# Side-chain swaps in a nanobody against a bacterial addiction module toxin

The target was a bacterial addiction module toxin.

Target sequence: MYQVKFTSAFKKSYKRIKKRGLEMALLDEVIEKLRLGQTLEEKYRDHELKGNFVGFRECHIKPDWLLIYLIEDDILTLTLADTGSHADLFKM

Starting nanobody, numbered sequentially along the chain: EVQLQASGGGLVQAGGSLRLSCAASGRTVSLRPFAWFRQAPGKEREFVTAINYDGDSTSYTDSVKGRFTISRDNAKNTVYLEMNSLKPEDTAVYYCATSRNVGDFDSVDEADYYYWGQGTQVTVSS

Co-folded model of the target and the binder:
């Protein structure tokens, strides 16, 4: 079981995604799986991020709905860093 | 599915104290904000206090500041409202409520809360 933290960026992105009418129960389900330390199924395409996001992971709630998160096993903490579409998260 | 059960209400004399409990069940209740609202006879339901998922953020309506304390115990999935120095104007049905999804914050706005308990009556006699 991990202690969960939500970043300010995640909270802002969460509100934006919710206003779009996306099915928030899908995100809730993935968060609970991660909190319990469960391995995500292959459909979520969970993987490590590179570059400036070293240590962070990305999974796909849906093909264009991402969750960026960090697990710190030494302090048993799951940080939910951001969420949204590819355009939302990586827009230049 | 989230279910909330408020309890601890009763009759108390002015100046007295009560502790309300809100027992929560369902998935992810430990990751949700909770609030207490109250509705006095003939009045609209009003915000009383709220607490964020981890307890680090709390807010109170002005009329209860310094007298009421919200807290939560995530091991028991229970939220508490300690009410001290009670006044007749605190007489109301008290409702606990929580958000529809995880990731929401504590809020003063009734519209941000989706799941509601039945309420518990608090009556403060003069």
């Amino acid at each position: 079981m991990y202690q969960v933290k939500f970043t300010s960026a995640f909270k802002k992105s969460y509100k934006r995604i919710k206003k779009r009418g996306l099915e928030m129960a899908l995100l809730d389900e993935v968060i609970e799986k991660l909190r319990l330390g469960q391995t995500l199924e292959e459909k979520y395409r969970d993987h490590e991020l590179k570059g400036n996001f070293v240590g962070f992971r990305e999974c796909h709630i849906k093909p264009d709905w991402l969750l960026i998160y960090l697990i710190e096993d030494d302090i048993l903490t799951l940080t939910l860093a951001d969420t949204g579409s590819h355009a939302d998260l990586f827009k230049m | 599915e989230v279910q909330l059960q408020a309890s601890g209400g009763g009759l108390v004399q002015a100046g007295g104290s009560l502790r309300l409990s809100c027992a929560a069940s369902g998935r992810t209740v430990s990751l949700r904000p909770f609030a207490w609202f109250r509705q006095a006879p003939g009045k609209e339901r009003e915000f009383v206090t709220a607490i964020n998922y981890d307890g680090d953020s709390t807010s109170y309506t002005d009329s209860v500041k310094g007298r009421f304390t919200i807290s939560r115990d995530n091991a028991k999935n229970t939220v508490y409202l300690e009410m001290n120095s009670l006044k007749p104007e605190d007489t109301a049905v008290y409702y606990c409520a929580t958000s529809r999804n995880v990731g929401d914050f504590d809020s003063v706005d009734e519209a941000d809360y989706y799941y509601w308990g039945q309420g518990t009556q608090v009556t403060v006699s003069s």

All structures and binding outcomes described here came from computational prediction, and none was measured.

## Y53F

The Y53F mutant scored below the starting nanobody. The swap removed the hydroxyl from an aromatic side chain in CDR2. Neither design was placed reliably on the toxin, so contacts could not explain the difference.

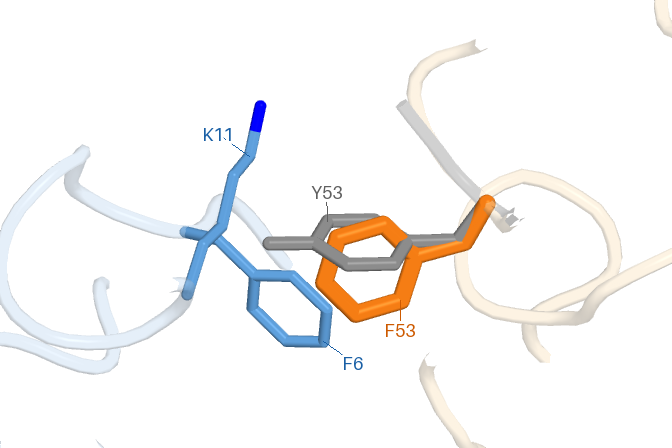
Y53F near target Phe6 and Lys11, with the old binder laid onto the new pose, the old side chain in gray, the new one in orange and target residues in blue. Each close-up shows one of several predicted models, with close polar atoms joined by dashes; the text counts only contacts that most of the models share.

## L31Q and Y53F

Combining L31Q with Y53F also came out behind the start in the prediction. Glutamine put a polar amide in place of a hydrophobic CDR1 side chain, but the binding mode stayed uncertain and the pair was dropped.

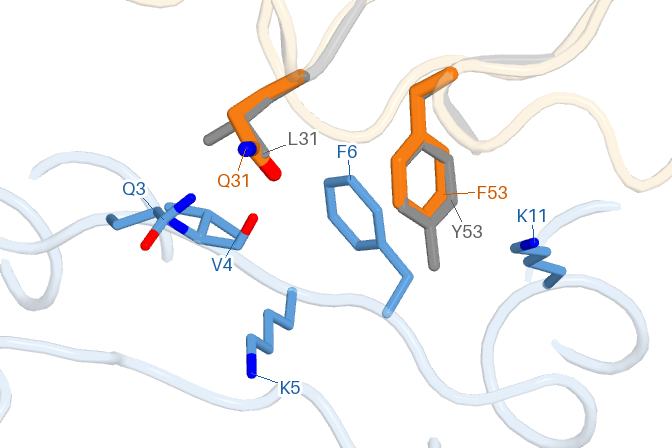
L31Q and Y53F near target Val4, Lys5, Phe6 and Lys11, with the old binder laid onto the new pose.

## L31R

L31R scored below the start, which remained the current lead. Binder position 31 now carried a long, positively charged side chain, and again there was no dependable complex to interpret.

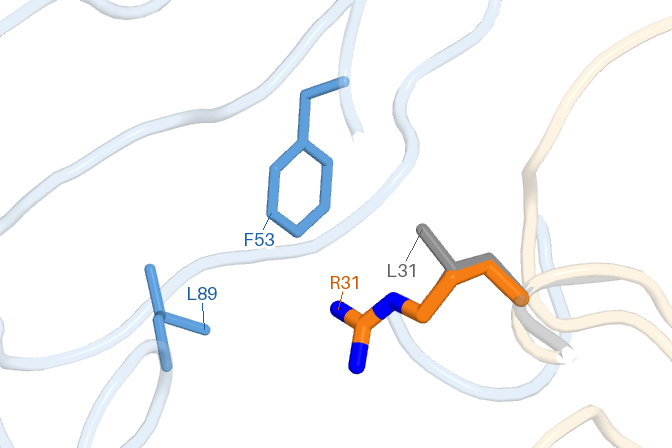
L31R near target Phe53 and Leu89, with the old binder laid onto the new pose.

## S107T

The S107T mutant came out ahead in the prediction and became the current lead. Binder Thr107, in CDR3, made no lasting contact with the toxin. Its extra methyl group may have helped shape the loop, since beta-branched residues restrict the backbone more than serine does.

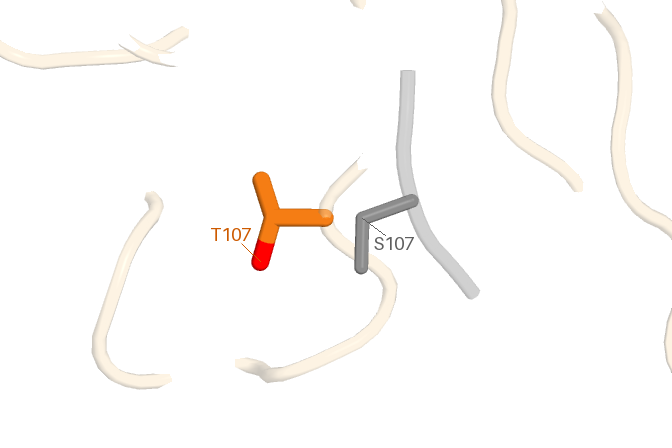
S107T, with no target residue close enough to be drawn.

## P33R and F105W

Together, P33R and F105W scored above the current lead, and both were kept. Binder position 33 had no consistent target partner before or after. In CDR3, Trp105 lay against target Phe6, Phe10, Lys11 and Tyr14, as Phe105 had, and its larger ring may have covered this mostly aromatic patch more fully.

Elsewhere, binder Ser30 gained a hydrogen bond to target Arg35 and binder Tyr53 met target Val4, while binder Asn101 lost touch with target Met24. Neither swap was tested alone, so the credit could not be divided.

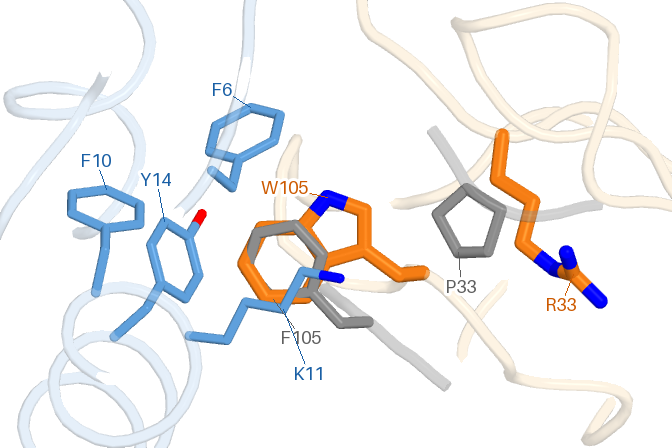
F105W and P33R, shown with target Phe6, Phe10, Lys11 and Tyr14.

## D104S

D104S came out far behind the current lead. Binder Asp104 had formed a salt bridge with target Lys18, which a short, neutral serine could not reproduce. The mutant had no reliable placement, suggesting that this charge pair helped anchor CDR3.

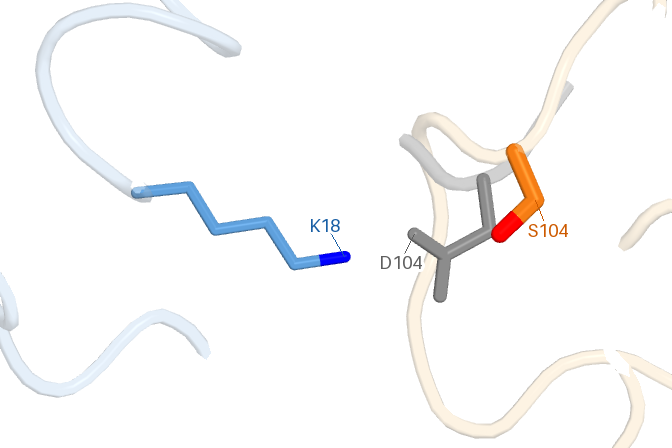
D104S, shown with target Lys18.

## L31W and V102H

The mutant carrying L31W and V102H scored far below the current lead. Binder Leu31 had rested against target Val4 and Arg35. Binder Val102 had touched target Phe6 and Asp28, with its backbone hydrogen-bonded to the latter. With bulkier rings at both positions, the prediction no longer settled on a complex. Crowding was a plausible cause, though either swap could have been responsible.

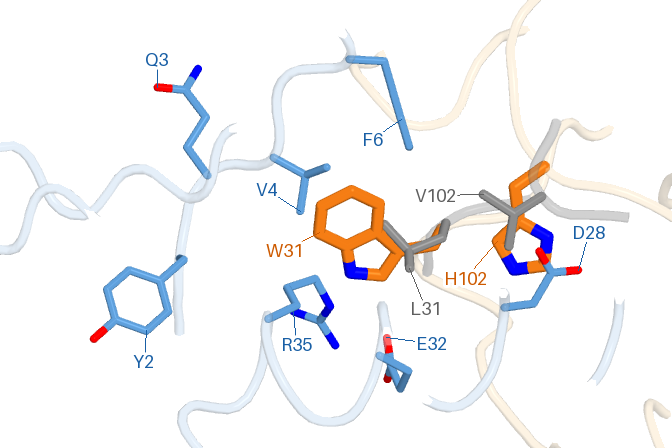
L31W and V102H laid onto the earlier design's pose, near target Val4, Phe6, Asp28, Glu32 and Arg35.

## S99P

S99P came out far ahead in the prediction, making this mutant the current lead. Neither serine nor proline at this CDR3 position engaged the toxin steadily, but other contacts shifted. Binder Asn101 regained its contact with target Met24 and gave up a hydrogen bond to target Lys18, while binder Asp106 formed a salt bridge with target Lys15. Proline restricts backbone rotation, so it may have held the loop in a shape that suited the toxin.

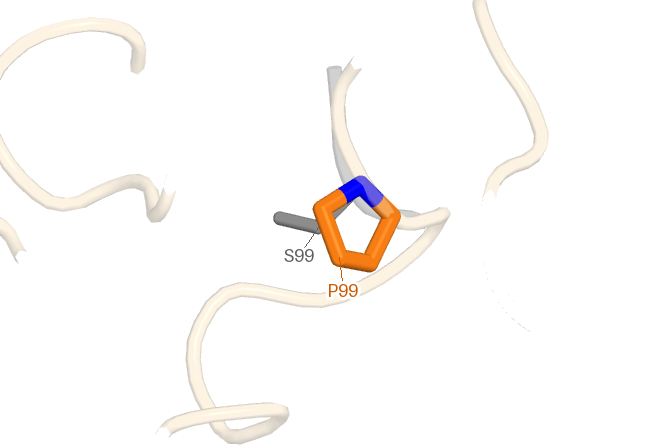
S99P, with no target residue near enough to be shown.

## L31D

With L31D, the nanobody fell far behind the current lead. In that lead, binder Leu31 nestled between target Val4, on a strand, and the helical target residues Ile31, Glu32 and Arg35. The aspartate mutant could not be placed with confidence. It probably lost hydrophobic contact, and its negative charge would have sat close to target Glu32.

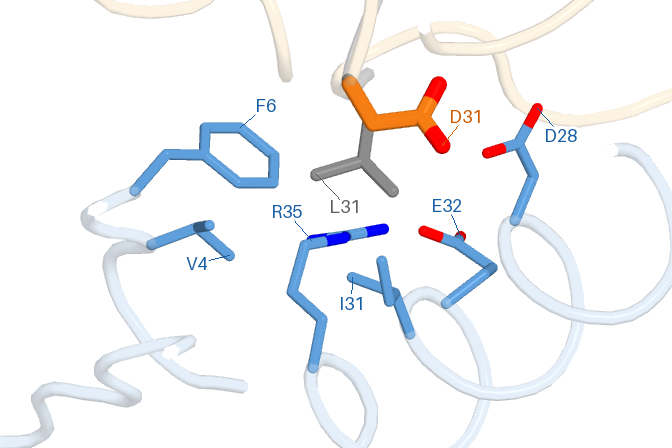
L31D laid onto the earlier design's pose, near target Val4, Ile31, Glu32 and Arg35.

## L31I

The L31I mutant also scored far below the current lead, and its position on the toxin was uncertain. Isoleucine matches leucine in size and is similarly hydrophobic, but it branches closer to the backbone. The site around target Val4 and Ile31 therefore seemed to need leucine's shape as well as its nonpolar character.

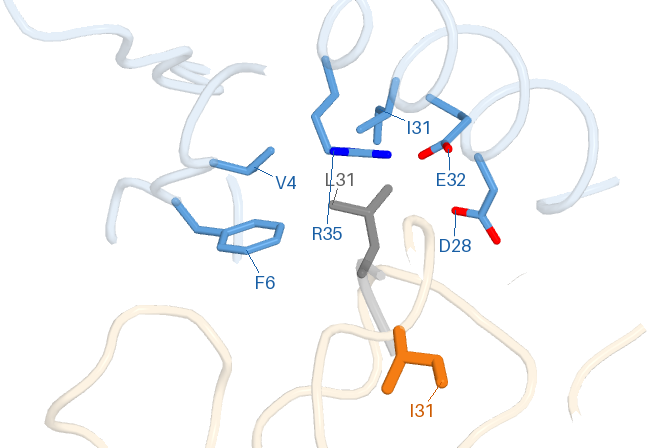
L31I, shown with target Val4, Ile31, Glu32 and Arg35.

## V102G

V102G put the mutant far behind the current lead. Binder Val102 had leaned on target Asp28 and hydrogen-bonded to it through the backbone. Glycine could in principle make the same bond, yet no convincing complex emerged. Removing the side chain likely cost both close packing and the stiffness that kept the backbone aligned.

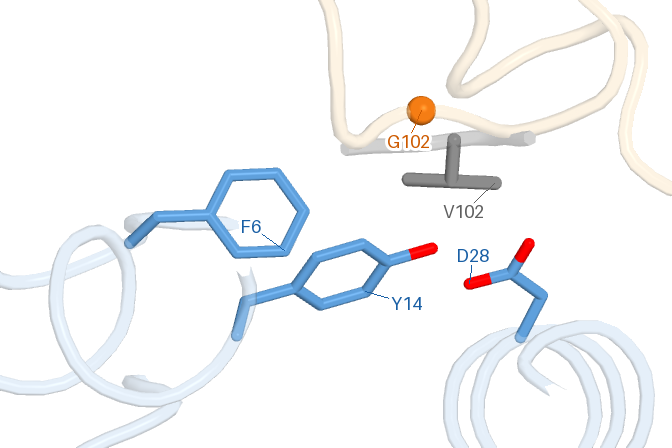
V102G laid onto the earlier design's pose, near target Phe6, Tyr14 and Asp28.

## T28V

T28V scored below the current lead and was not kept. Binder Thr28, in CDR1, had lain against target Asp28 and Glu32, and valine retained both while adding target Glu29. New hydrogen bonds also joined binder Arg27 to the backbone of target Ala25, and binder Ser30 to target Glu32. These added contacts did not explain the decline, although threonine's hydroxyl may have suited the acidic surface better than a methyl group.

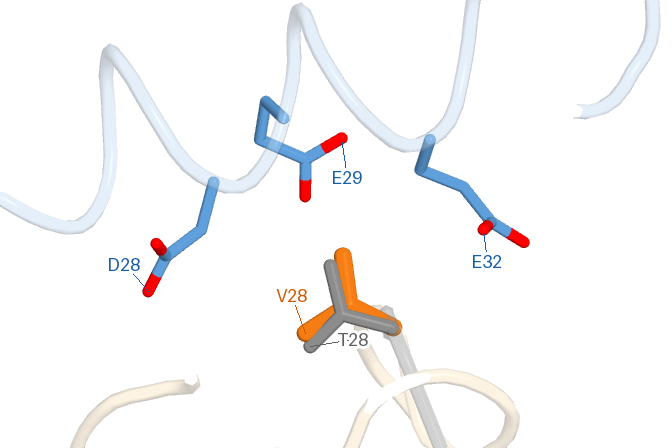
T28V, shown with target Asp28, Glu29 and Glu32.

## N101P

The prediction put N101P far behind the current lead. Binder Asn101 had sat against target Met24, whereas the mutant lacked a well-defined binding mode. Proline removed the side-chain amide and the backbone NH, and may have bent CDR3 just before binder Val102. The residue that helped at position 99 thus did not transfer to a nearby site in the same loop.

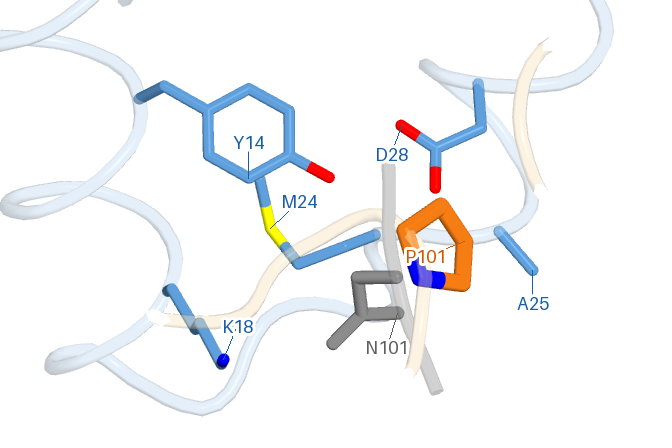
N101P laid onto the earlier design's pose, near target Tyr14, Lys18, Met24 and Asp28.

## R27E

R27E scored about level with the current lead, which stayed in place. Binder Arg27 had lain alongside target Glu29 and formed a salt bridge with it, and the swap left two negative charges close together instead. Tolerance of this reversal suggested that the bridge contributed little, perhaps because water screened the charges.

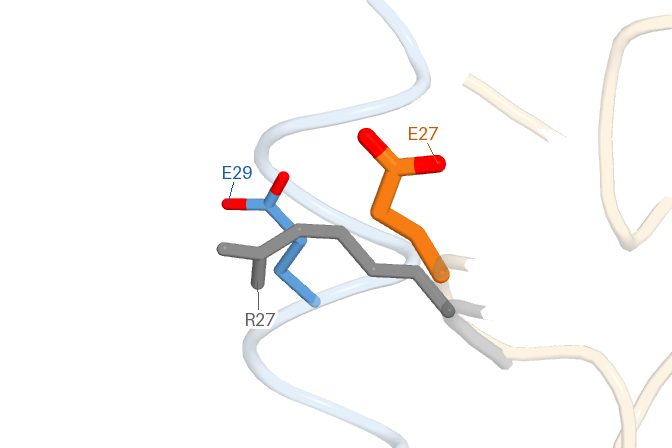
R27E, shown with target Glu29.

## L31K and N101D

Paired in one mutant, L31K and N101D came out far behind the current lead. Both introduced charge where the binder had met nonpolar groups: target Val4 and Ile31 for Leu31, and target Met24 for Asn101. No trustworthy complex was predicted. The cost of shielding a charge from water could have applied at either site, and the two effects were not separated.

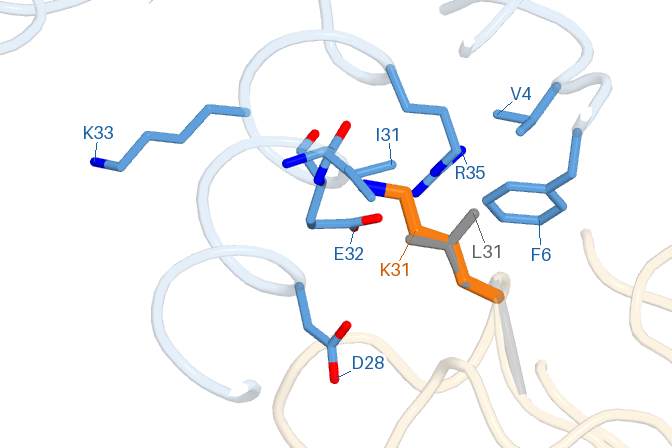
L31K laid onto the earlier design's pose, near target Val4, Ile31, Glu32 and Arg35.

## N52S and D104E

The mutant with N52S and D104E scored above the current lead, and both swaps were carried forward. Binder position 52, in CDR2, had no persistent target contact with either side chain. Binder Glu104 preserved the salt bridge to target Lys18, while the one between binder Asp106 and target Lys15 disappeared. Glutamate's longer reach may have improved the pairing with Lys18, but an indirect effect of Ser52 was also possible.

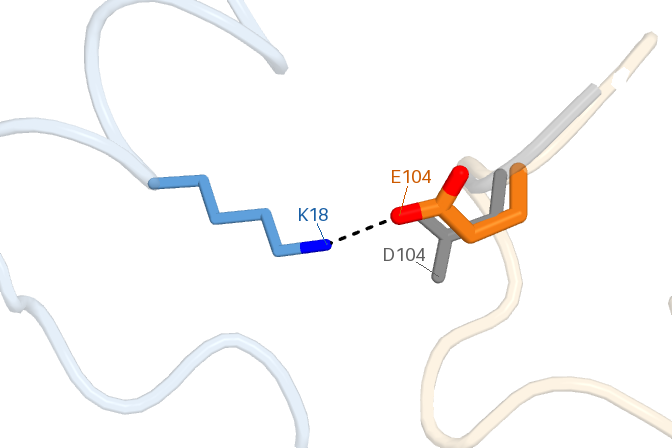
D104E, shown with target Lys18.

## P33R, N52S, S99P, D104E, F105W and S107T combined

The best design overall carried these six swaps. It scored far above the starting nanobody, and its interface was predicted with confidence.

Final sequence: EVQLQASGGGLVQAGGSLRLSCAASGRTVSLRRFAWFRQAPGKEREFVTAISYDGDSTSYTDSVKGRFTISRDNAKNTVYLEMNSLKPEDTAVYYCATPRNVGEWDTVDEADYYYWGQGTQVTVSS

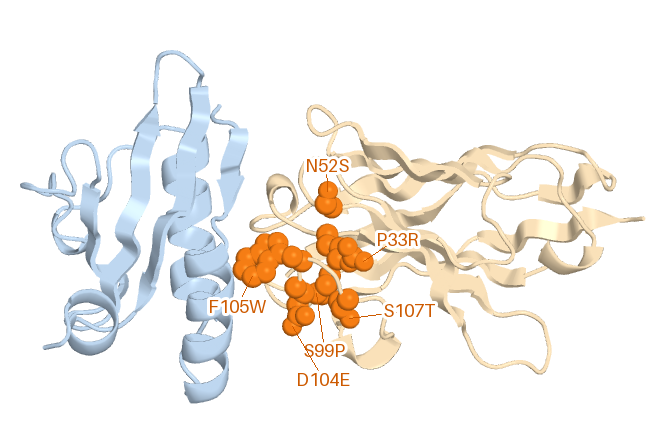
The whole final complex, with the target in pale blue, the binder in pale orange and the side chains that differ from the start as orange spheres.

## What the target wanted from a binder

In CDR3, the predictions favored a large aromatic residue at position 105 against target Phe6, Phe10, Lys11 and Tyr14, and an acidic one at 104 facing target Lys18. They also favored keeping binder Val102 against target Phe6 and Asp28, and binder Asn101 beside target Met24. Backbone hydrogen bonds ran from binder Val102 and Gly103 to target Asp28 and Tyr14, respectively. Binder Pro99 and Thr107 helped without steadily touching the toxin, probably by shaping this loop.

Outside CDR3, the clearest preference was for leucine at binder position 31, fitted among target Val4, Ile31, Glu32 and Arg35. Threonine was preferred to valine at binder position 28, while position 27 accepted either charge. Binder Tyr53 lay against target Val4 and Phe6 and hydrogen-bonded to the Val4 backbone, though phenylalanine was tried there only before a reliable complex had emerged.

The predictions argued against replacing binder Leu31, even with isoleucine, and against removing the charge at 104, stripping the side chain from 102 or placing proline at 101.